# Fitting an antibody to a DUF4265 protein

How can a binder cover aromatic side chains while satisfying the charged groups beside them? That is the problem posed by this site on a DUF4265 domain-containing protein from Niveispirillum sp. SYP-B3756, where a helix, strands and loops mix oily and polar surface.

Target: MKLMIVELAEGAPQLGREGLWVRHLVDNVYVLDNIPFYAYGIACNDEVYAEPVGSDLVFKGIRGRKGHSVYRVAFDMENLDSPNDINEFLENIKNFGCSFEGCDGRLFAIDVPLGVDVHSLYKYFQNGEDKGLWEFEEGHYGTRS

Starting antibody Fv: VH: QVQLQESGPGLVAPSQSLSITCTVSGFSLSFKIINWVRQPPGKGLEWLGMIGPGGTTSYNSALKSRLSISKDNSKSQVFLKMNSLHTDDTARYYCARSQYLIFNYWGQGTTVTVSS VL: DIVLTQSPASLSASVGETVTITCRASGNLYDILAWYQQKQGKSPQLLVYYAKYLEDGVPSRFSGSGSGTQYSLKINSLQPDDFGSYYCQHEHEGITTFGGGTKLEIK

Folding the sequences together gives this model.
């Protein structure tokens, strides 16, 4: 396991960079092994190019896709009835066949494997946002290639 | 609840620059993609570009050299700049929020006329 | 970049008729195609996404179909409120393309 640096675009200057865990595959090709919280256009199990720049391993592009999508959900803590609302959300995510990673207790990155009903998942995210429970974003749409 | 509103100059001379502001409410620019789309009188929709939640931009390749999109998350504002205006740039300019590869919320648009 | 070609460019039909509007793509869209309705003087409104799913509140007389490079929007039992312009749209990795539009006029 190595840490790969993804340089983030202008507009979120405080972050600047995101570190993602990768596994070496061959030559300068790696496989993404965790869920991005901030980077766009990369997903779990993507095959990526990366190159040494100084002491860092730096993302250089997508080599291949495995059909995963990425979503992020940020809870509006003031609109929750109880802490159980987040636990219920996470259980629903697992029931859809997704995995997740949490940050600071209110931000979750969601991995959507190939074969998950992403249309029903999108409606679930949209419904919660319409009710004011969270905001969500799409980090990447997976396509079958 | 979700609202987008464009504010622009109305009339602009050729060769000058166009600046339009999209002011949003009901959501955070930190989570949503904002697109710019224009429509010349009596013609179809033309996508100009977008700015993502993290500030990544993409542009219509035919117009890229003249376009710049930026935002200020704290002011809930997105900015479109277009340089070197022609009379063909006369259009209604929209900002629109996209998610899940679709444009589900649109502003009312603002008309910009490029004329002497 | 993907090019979307709509046909017909304009169409006249009577109330109660069924019409079909097509969108042809220069490459495979993988069903990532949306349809929008724009009434004169108004902003576009989403009708159909991911080729076949209706947006909430859209009447069931609207339907989307197709795959690959060929997609269609069908309007059954045309109503007076359905006249206006219709656009198909695709997005790939931050680049959006609209079709040229189809103007639907009620006879």
């Amino acid at each position: 396991m190595k840490l790969m640096i993804v340089e983030l675009a202008e507009g979120a200057p405080q972050l600047g960079r995101e570190g993602l865990w990768v596994r070496h595959l061959v030559d300068n090709v790696y496989v993404l092994d965790n869920i991005p919280f901030y980077a766009y256009g990369i997903a779990c199990n993507d095959e990526v190019y990366a190159e040494p720049v100084g002491s860092d391993l730096v993302f250089k592009g997508i080599r291949g896709r495995k059909g995963h999508s990425v979503y992020r959900v940020a809870f509006d803590m003031e609109n929750l009835d109880s802490p159980n609302d987040i636990n219920e959300f996470l259980e629903n995510i697992k029931n859809f066949g997704c995995s997740f990673e949490g940050c600071d207790g209110r931000l979750f990155a969601i991995d959507v494997p190939l074969g998950v009903d992403v249309h029903s998942l999108y409606k679930y995210f949209q419904n919660g946002e319409d009710k004011g429970l969270w905001e969500f974003e799409e980090g990447h749409y997976g396509t079958r290639s | 609840q979700v609202q987008l509103q464009e504010s622009g100059p109305g009339l602009v001379a050729p060769s000058q620059s166009l600046s339009i502001t999209c002011t949003v409410s009901g959501f955070s620019l930190s989570f949503k993609i904002i697109n710019w789309v224009r429509q010349p009188p009596g013609k179809g929709l033309e996508w100009l570009g977008m700015i993502g939640p993290g500030g990544t931009t993409s542009y219509n390749s035919a117009l890229k050299s003249r376009l710049s999109i930026s935002k200020d998350n704290s002011k809930s504002q997105v900015f479109l700049k277009m340089n070197s205006l022609h009379t063909d740039d006369t259009a209604r300019y929209y900002c629109a929020r996209s998610q899940y590869l679709i444009f589900n919320y649109w502003g009312q648009g603002t008309t910009v006329t490029v004329s002497s | 970049d993907i090019v979307l070609t709509q046909s017909p460019a304009s169409l006249s039909a009577s109330v109660g008729e069924t019409v079909t509007i097509t969108c042809r793509a220069s490459g495979n869209l993988y069903d990532i195609l949306a349809w929008y309705q724009q009434k004169q003087g108004k902003s576009p409104q989403l009708l159909v996404y991911y080729a076949k799913y209706l947006e909430d509140g859209v009447p069931s007389r609207f339907s989307g179909s197709g795959s690959g490079t060929q997609y269609s929007l069908k309007i059954n039992s045309l109503q007076p409120d359905d006249f206006g312009s219709y656009y198909c749209q695709h997005e790939h990795e931050g680049i959006t393309t609209f079709g040229g539009g189809t103007k639907l006029e009620i006879k």

Numbering runs sequentially along each chain, without an antibody scheme. All structures and outcomes are computed predictions, untested by experiment. Each variant is compared with the incumbent, the best design so far.

## 1. Heavy-chain Y100

In CDR-H3, Y100 packs against target V118, H119, Y122 and Y141 and hydrogen-bonds to H119. What does Y to L at position 100 do to affinity?

Result: It lowers predicted affinity, and no reliable pose emerges. L lacks both a ring and a polar group, and this aromatic patch may need them.

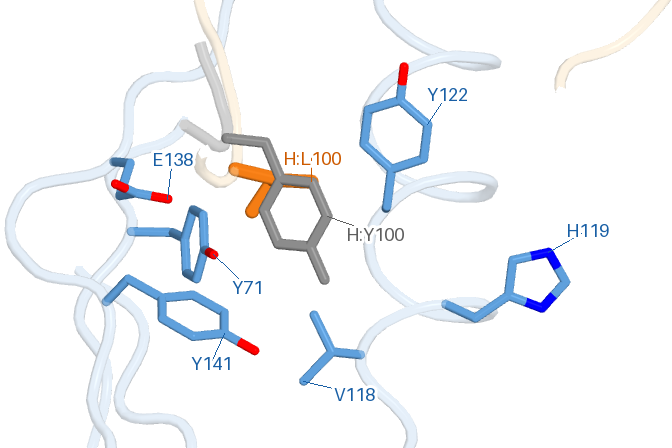
Heavy-chain Y to L at position 100 near H119, Y122 and Y141, with the old side chain gray, the new orange and target residues blue. Only one of the repeated predictions is pictured each time, with dashes for its possible hydrogen bonds; the text counts only contacts that most of the models share.

## 2. Heavy-chain S98

This CDR-H3 residue has no lasting target contact. Claim: S to A at position 98 improves on the incumbent. Agree or disagree?

Result: Disagree; predicted binding is far worse, and the pose becomes uncertain. Target contacts cannot explain this, though the hydroxyl may support the loop's shape.

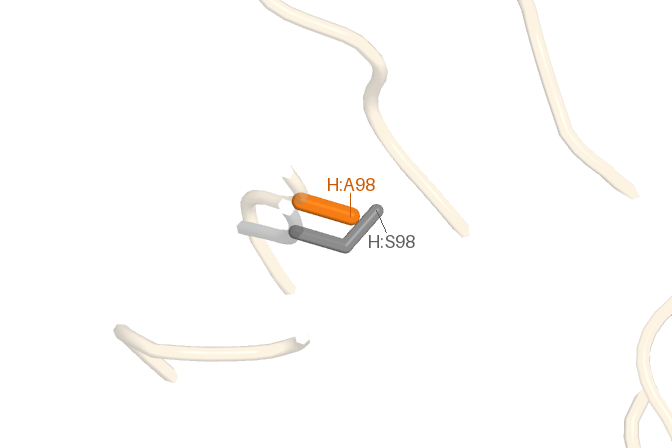
Heavy-chain S to A at position 98, with no target residue close enough to show.

## 3. Heavy-chain L101

L101, also in CDR-H3, rests against target Y141. Does L to I at position 101 make the binder less effective?

Result: Yes, the prediction is weaker binding, with no dependable pose. Branching nearer the backbone may spoil the fit against Y141.

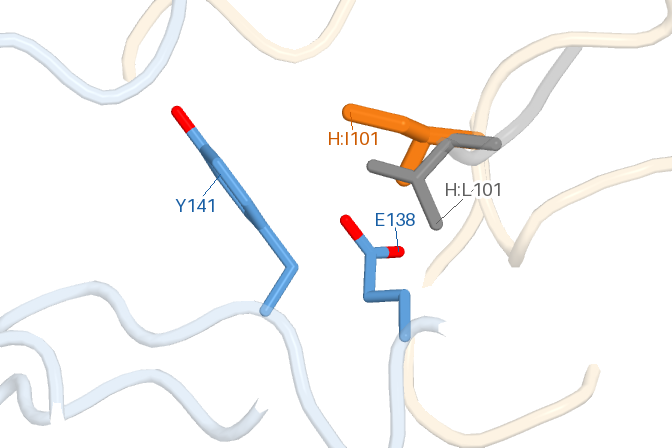
Heavy-chain L to I at position 101, beside target E138 and Y141.

## 4. Heavy-chain Y100

The incumbent's Y100 still contacts target V118, H119, Y122 and Y141. Comment on whether Y to H at position 100 favours binding.

Result: It favours predicted binding and becomes the incumbent. H100 keeps the V118, Y122 and Y141 packing and hydrogen-bonds to target Y71 and E138. Light-chain Y49 picks up H119, and light-chain Y50 hydrogen-bonds to Y141. A compact polar ring seems to combine packing and hydrogen bonding as L cannot.

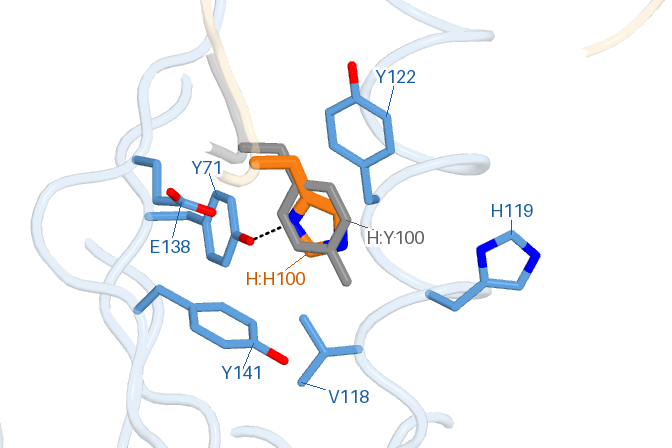
Heavy-chain Y to H at position 100, among target Y71, V118, Y122, E138 and Y141.

## 5. Light-chain I32

In CDR-L1, I32 leans on target Y141. Does I to L at position 32 give a weaker or stronger partner?

Result: Weaker, the prediction suggests. L32 still meets Y141, but light-chain Y50 loses its hydrogen bond there, and heavy-chain H100 loses target Y71 and Y122. The altered shape probably unsettles its neighbours.

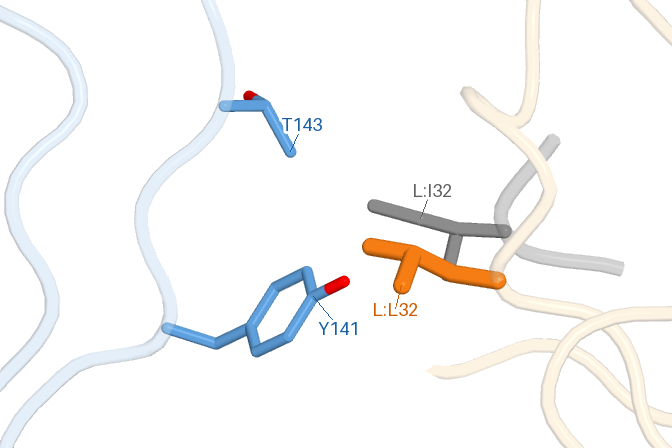
Light-chain I to L at position 32, near target Y141 and T143.

## 6. Heavy-chain F31

F31 in CDR-H1 covers target A74, E135, F136 and E137. What does F to G at position 31 do to affinity?

Result: Predicted affinity falls. G31 only grazes target Y40 and E137, and heavy-chain S28 loses its backbone hydrogen bond to E135. Removing the ring probably leaves the strand poorly covered.

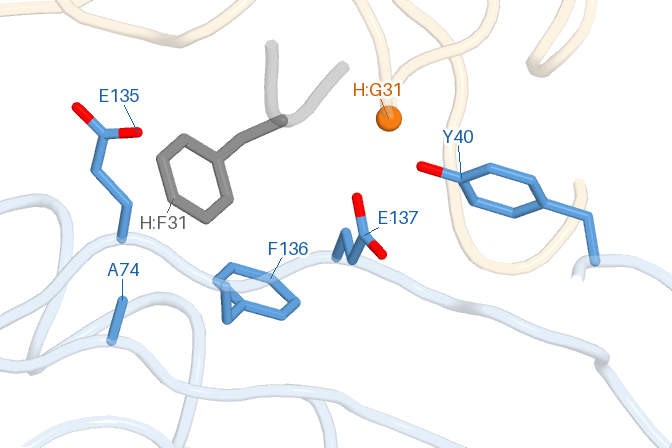
Heavy-chain F to G at position 31, facing target A74, E135, F136 and E137.

## 7. Heavy-chain Q99

Q99 in CDR-H3 lies against target F136. Claim: Q to L at position 99 makes a better binder. Agree or disagree?

Result: Agree; it is predicted to bind better and is carried forward. L99 packs against target Y122, F136 and E137, while heavy-chain H100 trades its Y71 and E138 hydrogen bonds for one to the E138 backbone. Hydrocarbon likely suits the two aromatic rings better than an amide does.

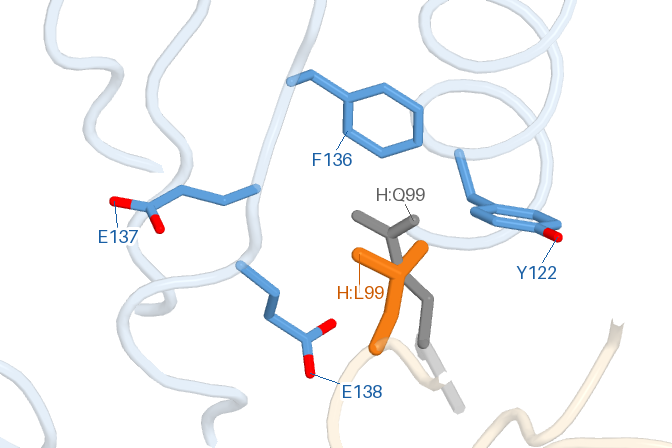
Heavy-chain Q to L at position 99, with target Y122, F136, E137 and E138.

## 8. Heavy-chain P53

P53 in CDR-H2 sits against target Y40. Does P to W at position 53 render the binder less effective?

Result: Yes, it is modelled as less effective. W53 keeps Y40, adds a backbone hydrogen bond to it and reaches target R72 and E137, but heavy-chain N104 loses its hydrogen bond to Y122. Extra contact may not repay the added bulk and lost rigidity.

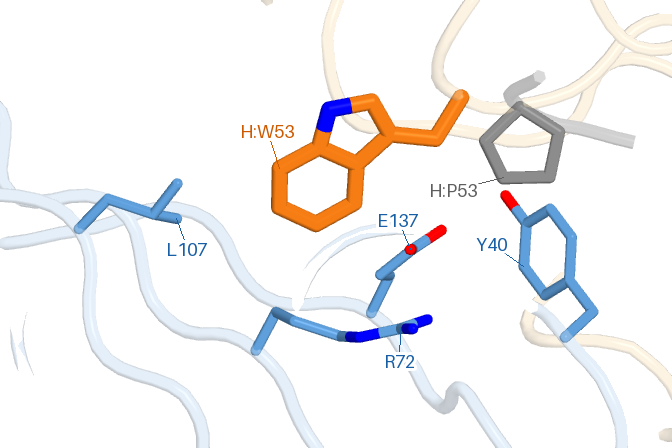
Heavy-chain P to W at position 53, near target Y40, R72 and E137.

## 9. Heavy-chain T56

This CDR-H2 residue just brushes target A9. Comment on whether T to S at position 56 favours or disfavours binding.

Result: Neither, by prediction, so T stays. S56 skims target A9 and E10, and heavy-chain G54 gains a backbone hydrogen bond with A12. The peripheral methyl group seems dispensable.

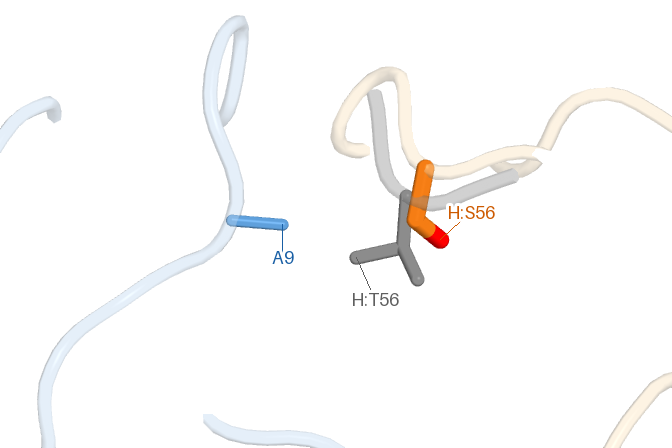
Heavy-chain T to S at position 56, next to target A9.

## 10. Heavy-chain H100

H100 now packs against target E138 and hydrogen-bonds to its backbone. Is the variant with H to N at position 100 a weaker or stronger partner?

Result: Weaker, as modelled, so H remains. N100 hydrogen-bonds to E138 but loses the packing. With L also falling short, a ring bearing a polar group appears preferable to either greasiness or polarity alone.

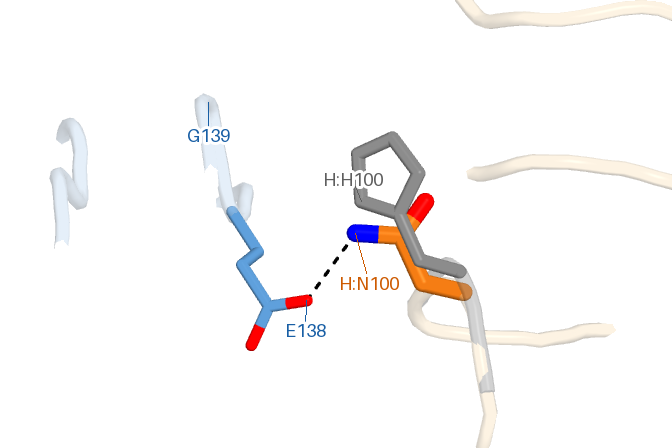
Heavy-chain H to N at position 100, beside target E138 and G139.

## 11. Light-chain Y30

Y30 in CDR-L1 contacts target T143. What does Y to D at position 30 do to affinity?

Result: Nothing meaningful; predicted affinity holds steady and Y is retained. D30 keeps T143 and hydrogen-bonds to target S145, suggesting that this polar edge accepts quite different side chains.

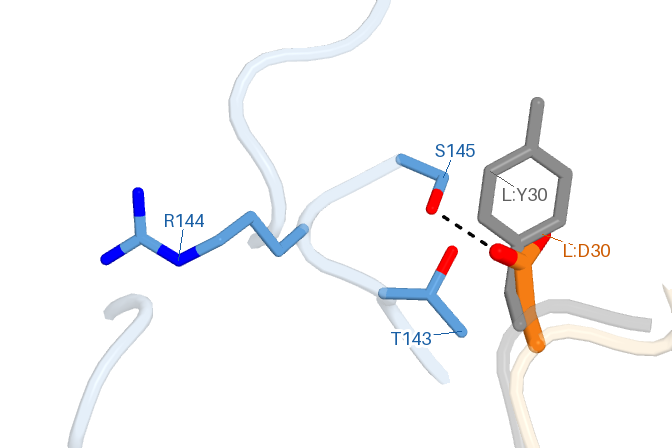
Light-chain Y to D at position 30, alongside target T143, R144 and S145.

## 12. Heavy-chain R97

R97 in CDR-H3 forms a salt bridge with target E129. Claim: R to H at position 97 beats the incumbent. Agree or disagree?

Result: Disagree; computed binding is far worse, without a trustworthy pose. Shorter and mostly uncharged, H probably cannot sustain the salt bridge.

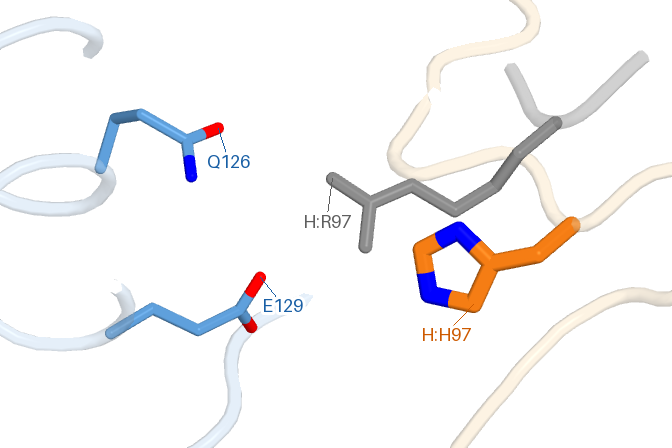
Heavy-chain R to H at position 97, opposite target Q126 and E129.

## 13. Light-chain Y53

Y53 in CDR-L2 packs against target H119. Does Y to S at position 53 make the binder less effective?

Result: No, it is predicted to be more effective and becomes the incumbent. S53 makes no persistent contact, but the pose shifts. Heavy-chain K32 gains packing with target F136, heavy-chain H100 with V118, and heavy-chain R97 hydrogen-bonds to Q126, while heavy-chain F31 leaves A74 and F136. Removing the ring may let the antibody settle more favourably.

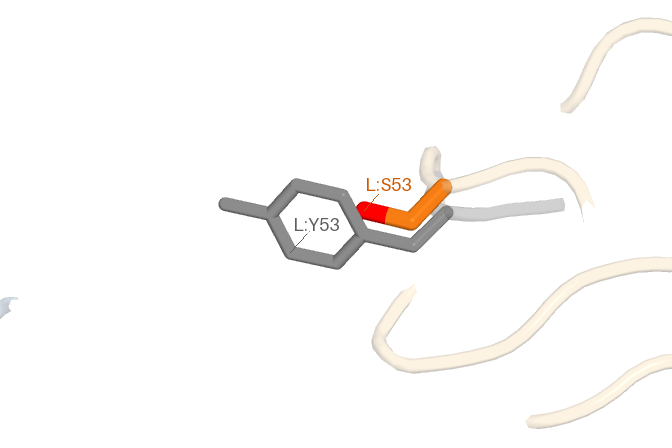
Light-chain Y to S at position 53, with the old binder overlaid on the new pose and no target residue near enough to show.

## 14. Light-chain Y49

This framework residue also lies against target H119. Comment on whether Y to W at position 49 favours binding.

Result: It strongly disfavours predicted binding. W49 keeps H119, but the pose moves. Heavy-chain H100 loses target V118 and its H119 hydrogen bond, although heavy-chain R97 regains a salt bridge with E129. The larger ring may push CDR-H3 out of place.

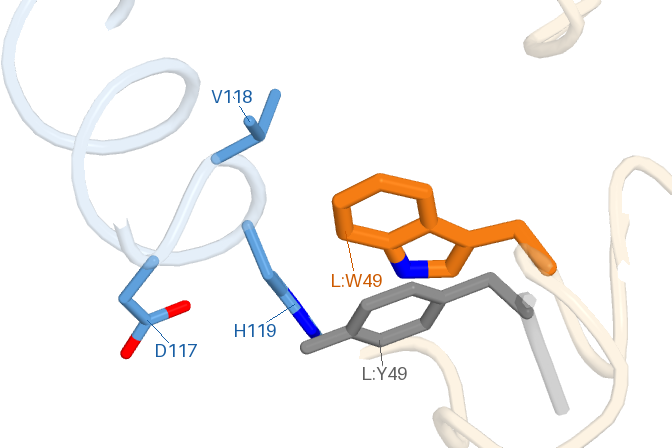
Light-chain Y to W at position 49, near target D117, V118 and H119.

## 15. Heavy-chain Y105

Y105 in CDR-H3 makes only glancing contact with target Y122 and Q126. Does Y to I at position 105 give a weaker or stronger partner?

Result: Much weaker, the prediction indicates. I105 has no stable target contact, and heavy-chain K32 loses its F136 packing and heavy-chain R97 its Q126 hydrogen bond. The ring may brace these neighbours.

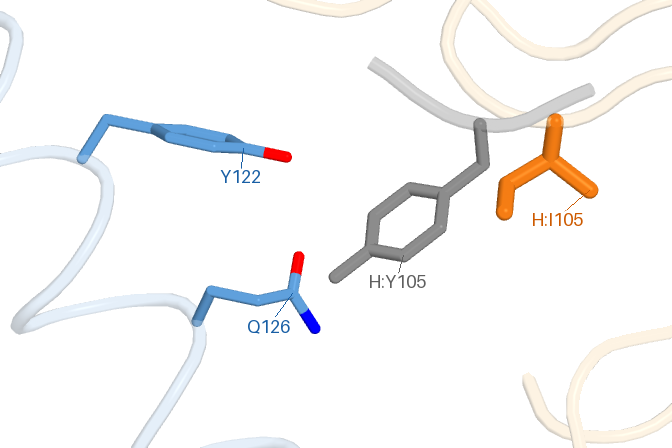
Heavy-chain Y to I at position 105, with target Y122 and Q126.

## 16. Heavy-chain G54

G54 in CDR-H2 scarcely reaches target E10. What does G to D at position 54 do to affinity?

Result: It raises predicted affinity, and this variant takes over. D54 packs against target A9, A12 and Y40. No salt bridge appears, so filling space probably matters more than charge.

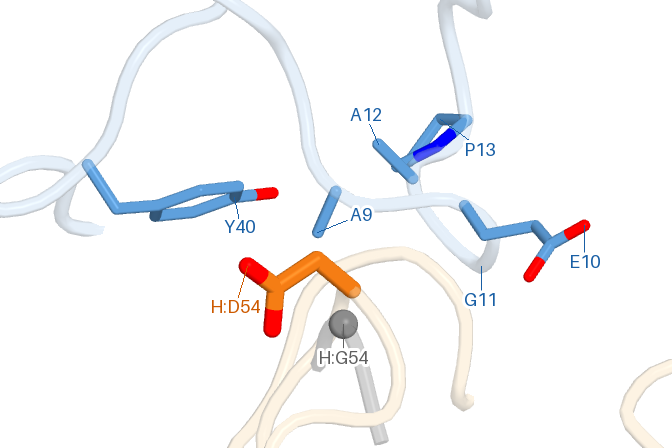
Heavy-chain G to D at position 54, among target A9, E10, A12 and Y40.

## 17. Heavy-chain Y105

The incumbent's Y105 still lightly touches target Y122 and Q126. Claim: Y to Q at position 105 makes a better binder. Agree or disagree?

Result: Disagree; it is expected to bind far worse. Q105 holds no target contact, and packing is lost between heavy-chain K32 and F136 and between heavy-chain N104 and Y122. Neither I nor Q substitutes for Y, which suggests a structural role for the ring.

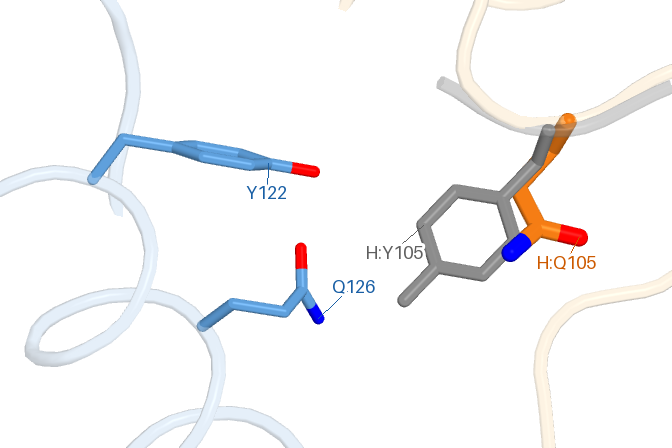
Heavy-chain Y to Q at position 105, near target Y122 and Q126.

## What this target wants

The best design carries heavy-chain D54, L99 and H100 and light-chain S53. It is predicted to bind far better than the starting antibody, with a confidently modelled interface.

Final design: VH: QVQLQESGPGLVAPSQSLSITCTVSGFSLSFKIINWVRQPPGKGLEWLGMIGPDGTTSYNSALKSRLSISKDNSKSQVFLKMNSLHTDDTARYYCARSLHLIFNYWGQGTTVTVSS VL: DIVLTQSPASLSASVGETVTITCRASGNLYDILAWYQQKQGKSPQLLVYYAKSLEDGVPSRFSGSGSGTQYSLKINSLQPDDFGSYYCQHEHEGITTFGGGTKLEIK

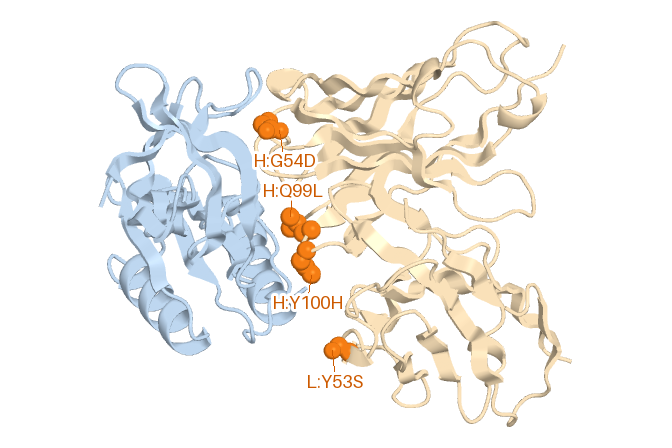
The final complex, with the target pale blue, the binder pale orange and side chains changed from the start as orange spheres.

The predictions favour an interface centred on CDR-H3. On the heavy chain, that means hydrophobic L99 against target Y122 and F136, a compact polar ring at position 100 among V118, H119, Y122 and Y141, and L101 against Y141. Positively charged heavy-chain R97 and K32 pair with target E129, while light-chain E55 and D56 pair with K123.

Around this core, the predictions favour heavy-chain F31 over the target strand, and heavy-chain P53 and D54 beside Y40. On the light chain, they favour I32, Y49 and a small residue at position 53. Heavy-chain position 56 and light-chain position 30 tolerate the replacements tried.

Avoid W at heavy-chain position 53 or light-chain position 49, and do not assume that I and L are interchangeable. Keep heavy-chain S98 and Y105, whose replacement carries a large predicted cost even though they hardly meet the target.